# Designing a minibinder for an MmcQ-like protein

Target, an MmcQ-like protein: MDDSAFRDYCLGLPGAFEDHPFGPGATVFKVAGSPEGRVKMFALLWDGSDPARANLKCEPILADQLRAAHPEITPGYHMSKKHWNTVACAGSLDDATVRDLIEDSYDLVVESLPKAERERLGWKGLTRG

Starting binder: SQLYEDAMKFRIASMMDDEDIKDQVKKLSEENKKIFEELEKKNGGDLSKAAKDFADYLLRKLQQ

All structures and binding changes described here are a computational model's predictions rather than laboratory observations.

1. How does the Lys9Leu, Arg11Val variant compare with the starting binder? Its predicted affinity is a close match, so the parent sequence stays. In the binder's first helix, Leu9 rests on target His78 and Val11 on target Pro21 and Phe22, just as the old residues do. These contacts apparently need no positive charge.

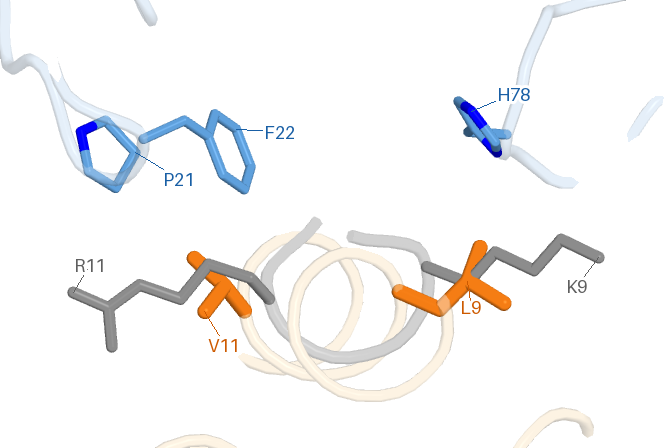
Lys9Leu and Arg11Val near Pro21, Phe22 and His78, with old side chains gray, new ones orange and target residues blue. In every panel, a dashed line is a polar contact in that particular model; the text counts only contacts that most of the models share.

2. Is the Ile12Thr, Met16Arg variant likely to gain or lose affinity? It is likely to lose affinity and is dropped. In the parent sequence, Ile12 touches target Phe22, Leu44, His78 and Met79, while the loop residue Met16 touches target Met41, Met79 and Trp84. The variant has no reliable modelled position, but polar groups plausibly suit this oily surface poorly.

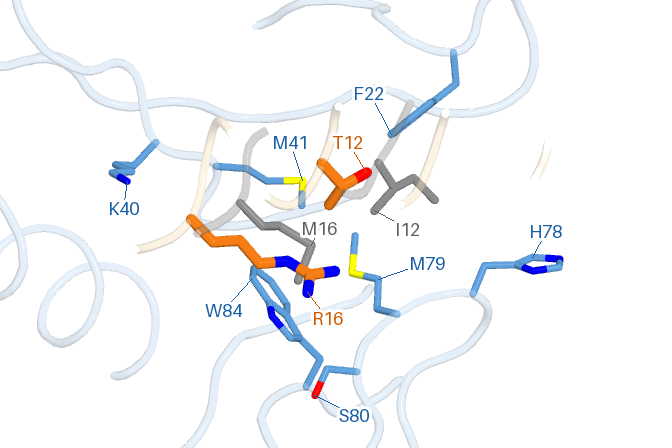
Ile12Thr and Met16Arg near target Phe22, Met41, His78, Met79 and Trp84.

3. Is there any binding benefit from Met15Leu with Met16Tyr? None; the pair is a predicted liability and is discarded. Binder Met15 lies against target Pro21, Phe22, Val28, Lys30 and Met41, and forms a backbone hydrogen bond with Met41. The variant's placement is uncertain. Branched leucine or bulky tyrosine may fit less easily than flexible methionine.

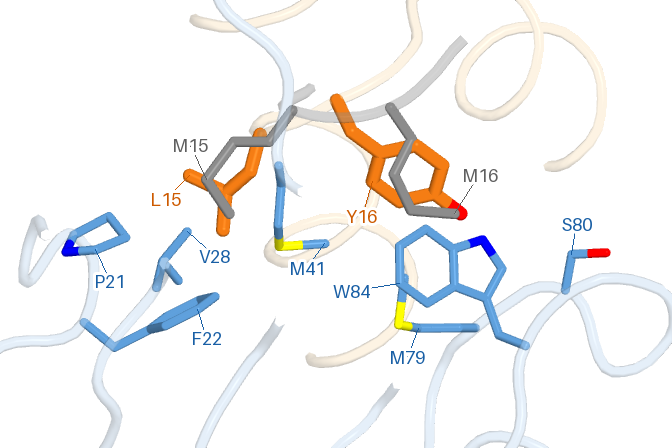
Met15Leu and Met16Tyr near target Pro21, Phe22, Met41, Met79 and Trp84.

4. Does Arg11Tyr improve, impair or maintain binding? It likely maintains binding, and the parent sequence stands. Tyrosine keeps arginine's contacts with target Pro21 and Phe22 and adds hydrogen bonds to target Asp19 and Lys30, while binder Met15 loses touch with Pro21. New hydrogen bonds need not pay off, perhaps because they only replace bonds to water.

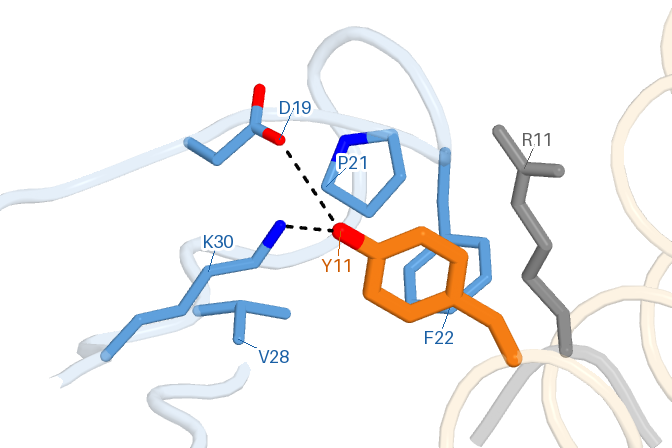
Arg11Tyr near target Asp19, Pro21, Phe22 and Lys30.

5. How does Asp17Ile compare with the parent sequence? It is predicted to outperform it and is carried forward. This loop position gives up salt bridges to target Lys40 and Lys57, and instead packs against Lys40 and Ser112 of the target. Binder Glu19 and Asp20 now pair with Lys57, and the backbone of binder Met16 bonds to Lys40. The gain may come from adding nonpolar contact while neighbors take over the charge pairing.

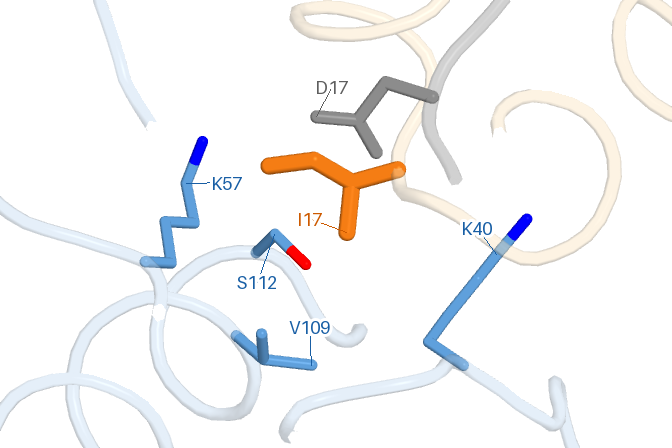
Asp17Ile near target Lys40, Lys57, Val109 and Ser112.

6. Should Met16Tyr with Asp20Ile gain or lose affinity? A large loss is expected, so neither edit is kept. Asp20, in the binder's second helix, forms a salt bridge with target Lys57 and a hydrogen bond with target Trp84. Isoleucine can make neither, and tyrosine may crowd Met16's site. With no dependable structure for the variant, both explanations are tentative.

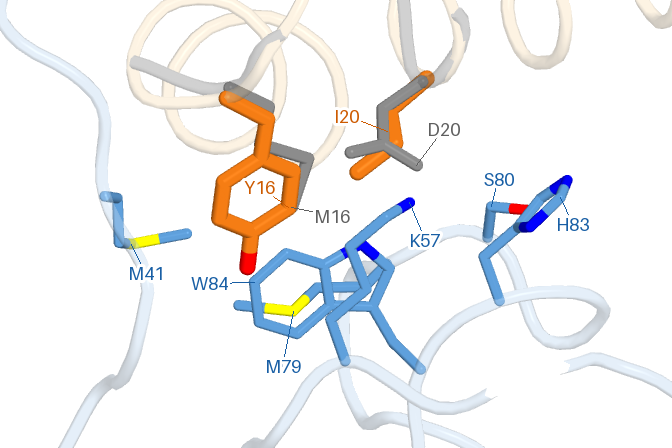
Met16Tyr and Asp20Ile laid onto the parent sequence's pose, near target Met41, Lys57, Met79 and Trp84.

7. Does binding benefit from Lys9Gln with Gln24Leu? Yes, a benefit is predicted, and both edits join the parent sequence. Gln9 keeps lysine's contact with target His78. In the second helix, Gln24 only grazes target Met79 and Ser80, whereas Leu24 settles against Ser80. Closer packing may help, as may removing a positive charge near a lysine-rich target surface, but the effects cannot be separated.

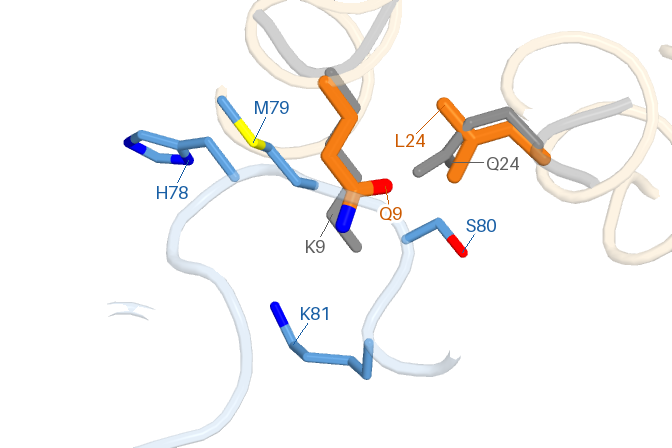
Lys9Gln and Gln24Leu near target His78, Met79, Ser80 and Lys81.

8. Do Arg11Tyr and Asp23Asn together improve, impair or maintain binding? They likely impair it severely and are set aside. In the parent sequence, Arg11 touches target Phe22 and Asp23 hydrogen-bonds to target His83. The variant cannot be placed with confidence. Since Arg11Tyr alone is neutral in step 4, suspicion falls on removing Asp23's charge, though the parent sequence has changed since then.

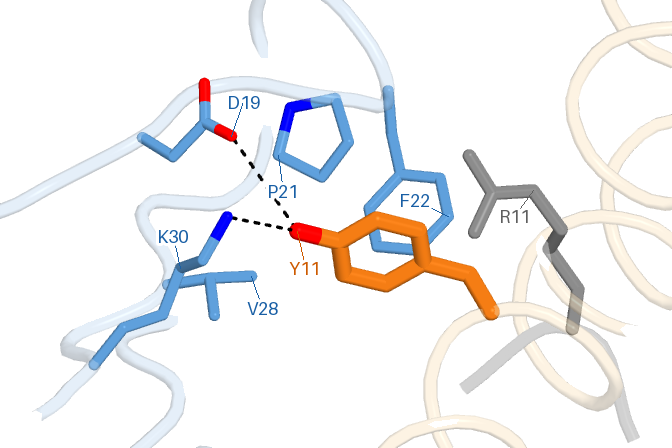
Arg11Tyr near target Asp19, Pro21, Phe22 and Lys30.

9. How does the Ile12Tyr, Met15Tyr variant measure up? It beats the parent sequence in predicted affinity and replaces it. Tyr12 keeps isoleucine's partners and also reaches target Trp46. Tyr15 loses target Val28 but retains methionine's other contacts, including the backbone bond to target Met41. The rings may cover this largely nonpolar patch more fully, though neither can be credited alone.

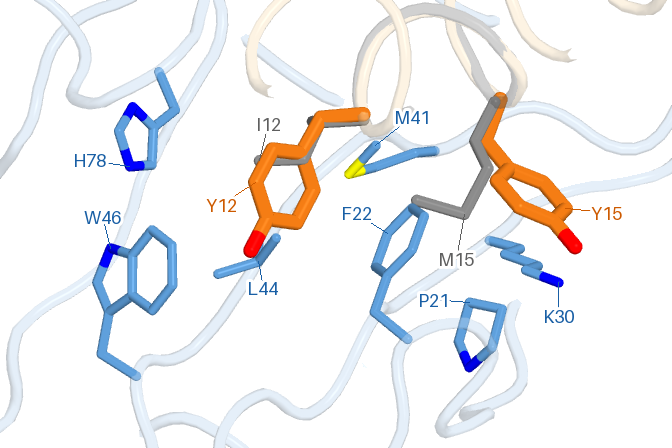
Ile12Tyr and Met15Tyr near target Pro21, Phe22, Met41, Leu44, Trp46 and His78.

10. Is Glu19Arg likely to raise or lower affinity? It is predicted to lower it sharply and is rejected. Glu19, in the binder's second helix, forms a salt bridge with target Lys57 and a hydrogen bond with target His83. No trustworthy structure emerges for the variant, but reversing the charge would presumably turn attraction to Lys57 into repulsion.

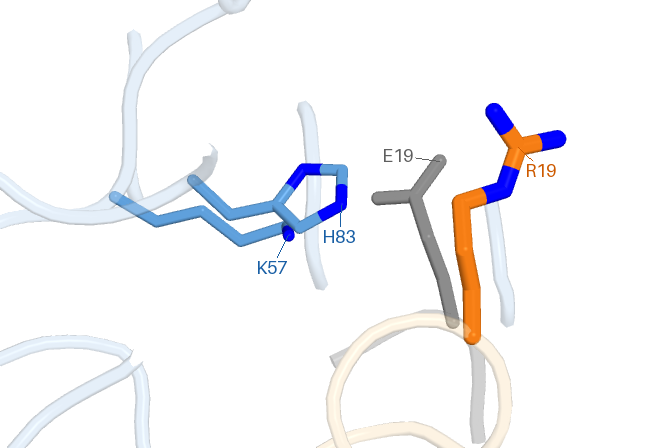
Glu19Arg near target Lys57 and His83.

11. Is anything gained from Ile17Met with Glu19Thr? No, the pair is a major predicted liability and is dropped. Binder Ile17 nestles among target Lys40, Lys57, Val109 and Ser112, and methionine may fit there differently. Threonine lacks the charge and reach that Glu19 offers Lys57. The variant's position is unresolved, so either edit could be responsible.

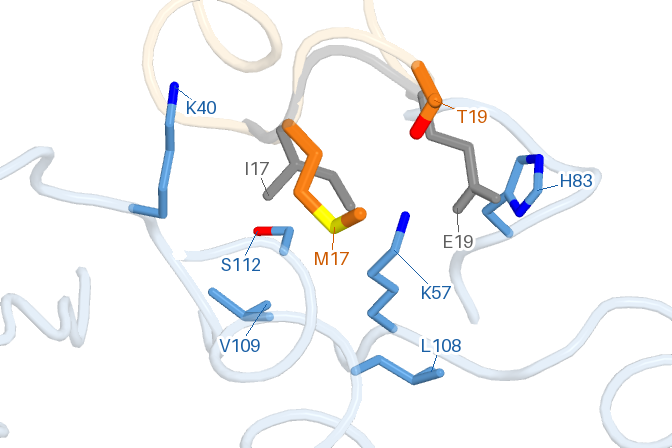
Ile17Met and Glu19Thr near target Lys40, Lys57, His83, Val109 and Ser112.

12. Does Met16Phe improve, impair or maintain binding? It likely impairs binding greatly, so the parent sequence stays. Phenylalanine touches the same target residues as methionine: Met41, Met79 and Trp84. However, binder Glu19 loses its bonds to target Lys57 and His83, and binder Asp23 trades its bond to target Ser80 for ones to Lys82 and His83. The rigid ring may nudge the second helix out of place.

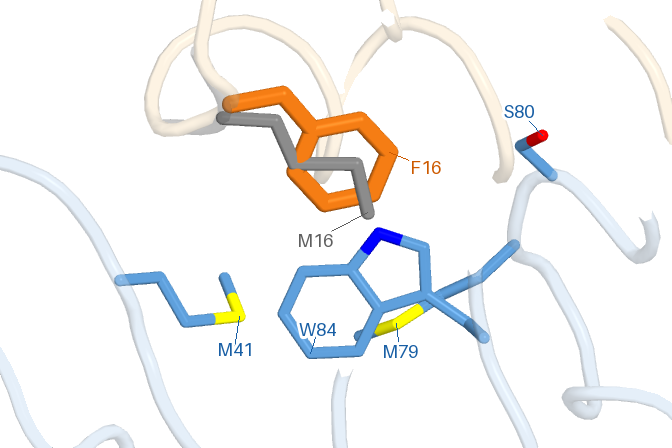
Met16Phe near target Met41, Met79, Ser80 and Trp84.

13. How does Ile17Tyr with Glu19Arg compare with the parent sequence? It falls far short in predicted affinity and is discarded. The variant has no credible placement to set against Ile17's packing and Glu19's salt bridge to target Lys57. Glu19Arg alone is very damaging in step 10, so little can be concluded about tyrosine at 17.

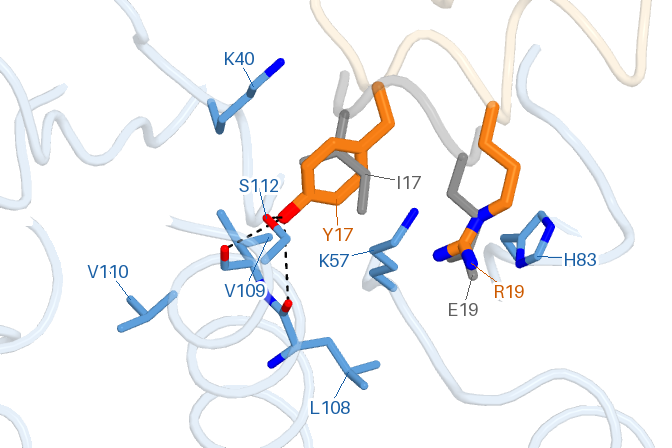
Ile17Tyr and Glu19Arg near target Lys40, Lys57, His83, Val109 and Ser112.

14. Is the Arg11Lys, Met16Ala variant likely to gain or lose affinity? It is likely to gain affinity and becomes the parent sequence. Lys11 touches target Phe22 as arginine does. Ala16 gives up methionine's packing on target Met41, Met79 and Trp84, and only brushes Lys40. Lost contacts do not explain a gain, but a small residue may let the loop seat more comfortably. That would fit the setbacks with larger residues here, although this step does not isolate alanine.

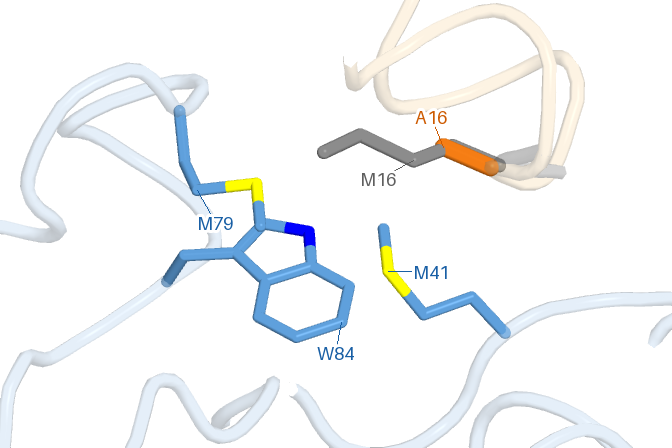
Met16Ala near target Met41, Met79 and Trp84.

15. Is there any binding benefit from Ser14Glu with Ile17Asn? None; the pair is predicted to weaken binding and is not kept. Binder position 14 merely skims target Phe22 with either side chain. Asn17 hydrogen-bonds to target Ser112 but surrenders isoleucine's packing, including that on target Val109. This is the likelier cause, and echoes step 5's preference for isoleucine over a polar residue.

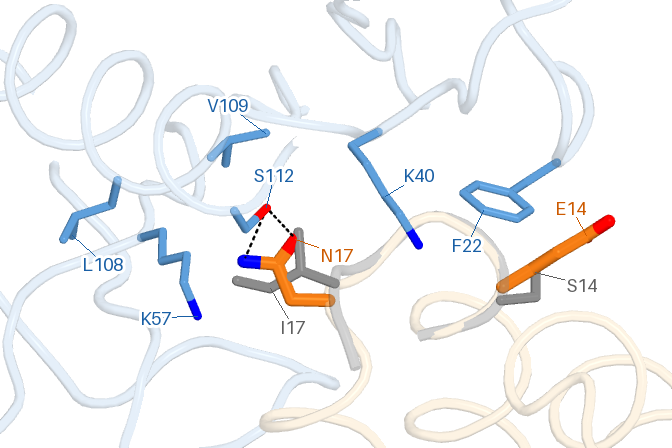
Ser14Glu and Ile17Asn near target Phe22, Lys40, Lys57, Val109 and Ser112.

16. Do Lys11Arg and Asp20Gly improve, impair or maintain binding? They likely impair it badly, and the parent sequence stands. The variant's placement is unreliable, but arginine at 11, beside target Phe22, only restores an earlier residue. Glycine is the stronger suspect, since it removes Asp20's bonds to target Lys57 and Trp84 and tends to loosen helices.

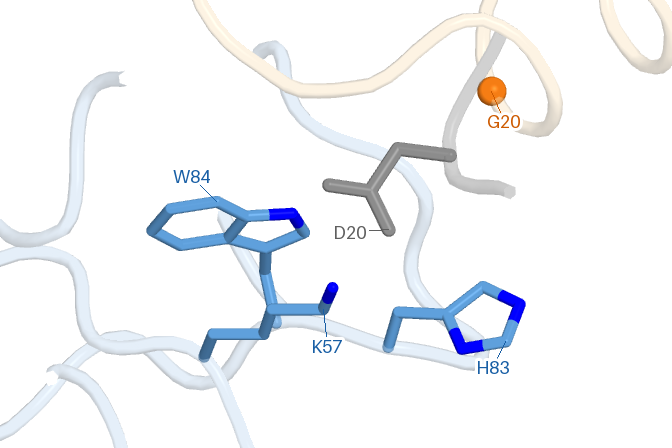
Asp20Gly near target Lys57, His83 and Trp84.

17. How does the Tyr12Met, Ser14Gln variant fare against the parent sequence? It is predicted to bind better, and both edits are carried forward. Met12 touches the same target residues as tyrosine, namely Phe22, Leu44, Trp46, His78 and Met79. Gln14, like serine, hardly meets the target. The contacts do not explain the gain, though methionine may adapt better to the pocket and glutamine may steady the helix.

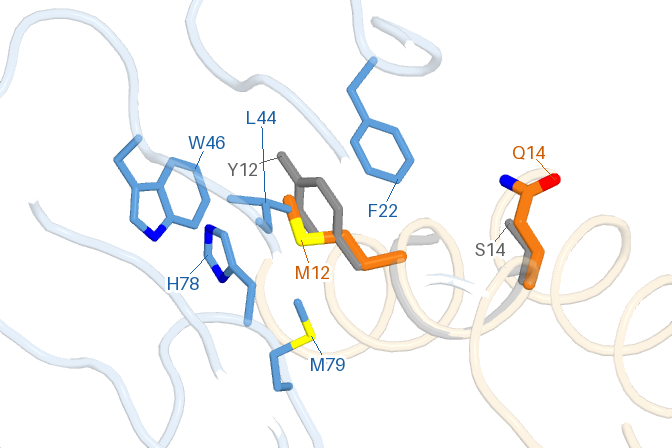
Tyr12Met and Ser14Gln near target Phe22, Leu44, Trp46, His78 and Met79.

18. Should Glu5Thr with Asp23Tyr gain or lose affinity? A loss is expected, so the pair is dropped. Binder Glu5 hydrogen-bonds to target His78, whereas the shorter threonine makes no lasting contact. Tyr23 still touches target Lys82 and His83 but lacks aspartate's hydrogen bond to target Ser80. Either missing bond could contribute.

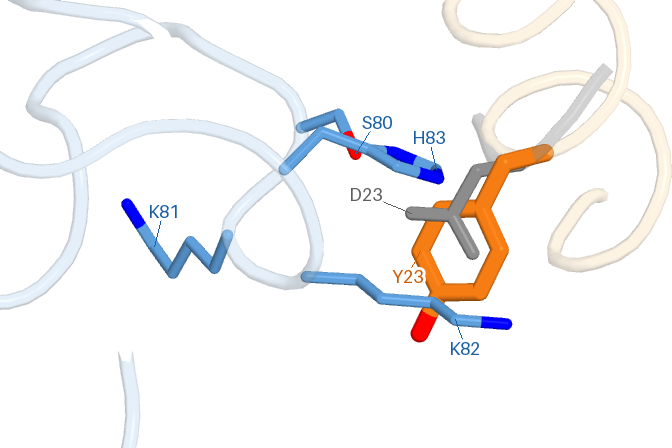
Asp23Tyr near target Ser80, Lys81, Lys82 and His83.

19. Does binding benefit from Met8Lys with Asp23Gln? No, the pair is a serious predicted liability and is rejected. Lys8 keeps methionine's contact with target His78, but Gln23 loses target Ser80 and Lys82, retaining only His83. A new salt bridge from binder Asp18 to target Arg38 does not compensate. Both edits make the binder more positive, which may be unwelcome near the target's lysines.

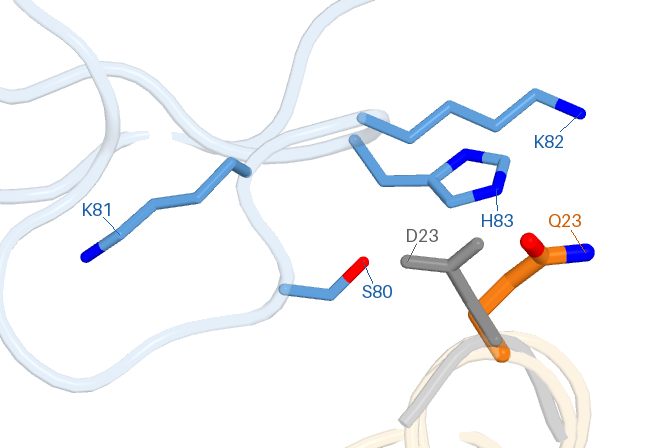
Asp23Gln near target Ser80, Lys81, Lys82 and His83.

The best design overall comes from step 17. It carries Lys9Gln, Arg11Lys, Ile12Met, Ser14Gln, Met15Tyr, Met16Ala, Asp17Ile and Gln24Leu, has a confidently modelled interface, and is predicted to bind far better than the starting binder.

Final binder: SQLYEDAMQFKMAQYAIDEDIKDLVKKLSEENKKIFEELEKKNGGDLSKAAKDFADYLLRKLQQ

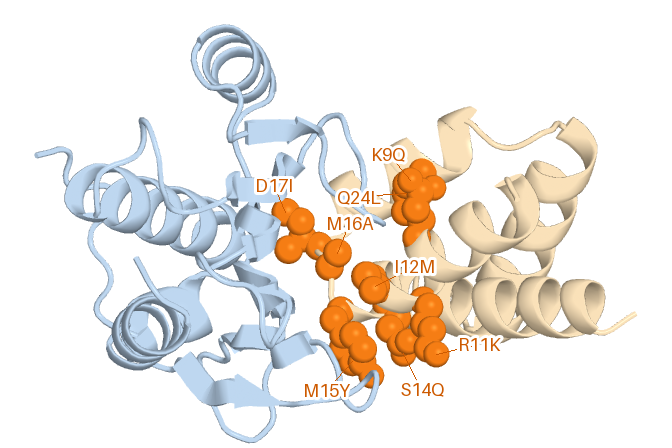
The whole final complex, with the target pale blue, the binder pale orange and side chains that differ from the start as orange spheres.

Against this target, the predictions favor a nonpolar core with acidic residues beside it. Binder position 12 suits a sizeable hydrophobic side chain such as methionine against target Phe22, Leu44, Trp46, His78 and Met79. Position 15 accommodates tyrosine over target Pro21, Phe22 and Lys30 while its backbone bonds to Met41. In the binder's loop, the favored arrangement is a small residue at 16 and isoleucine at 17, next to target Lys40, Lys57, Val109 and Ser112.

In the second helix, the predictions favor keeping Glu19 and Asp20 paired with target Lys57, with Asp20 also bonding to Trp84, and keeping Asp23 by target Ser80, Lys82 and His83. The evidence is firmest for Glu19, since positions 20 and 23 change only in paired edits. Binder Glu5, Met8 and Gln9 meet target His78, Leu24 rests on target Ser80, and positions 9 and 11 tolerate varied side chains. The predictions disfavor aromatic bulk at 16, small polar residues at 17, and removing or reversing the negative charges at 19, 20 and 23.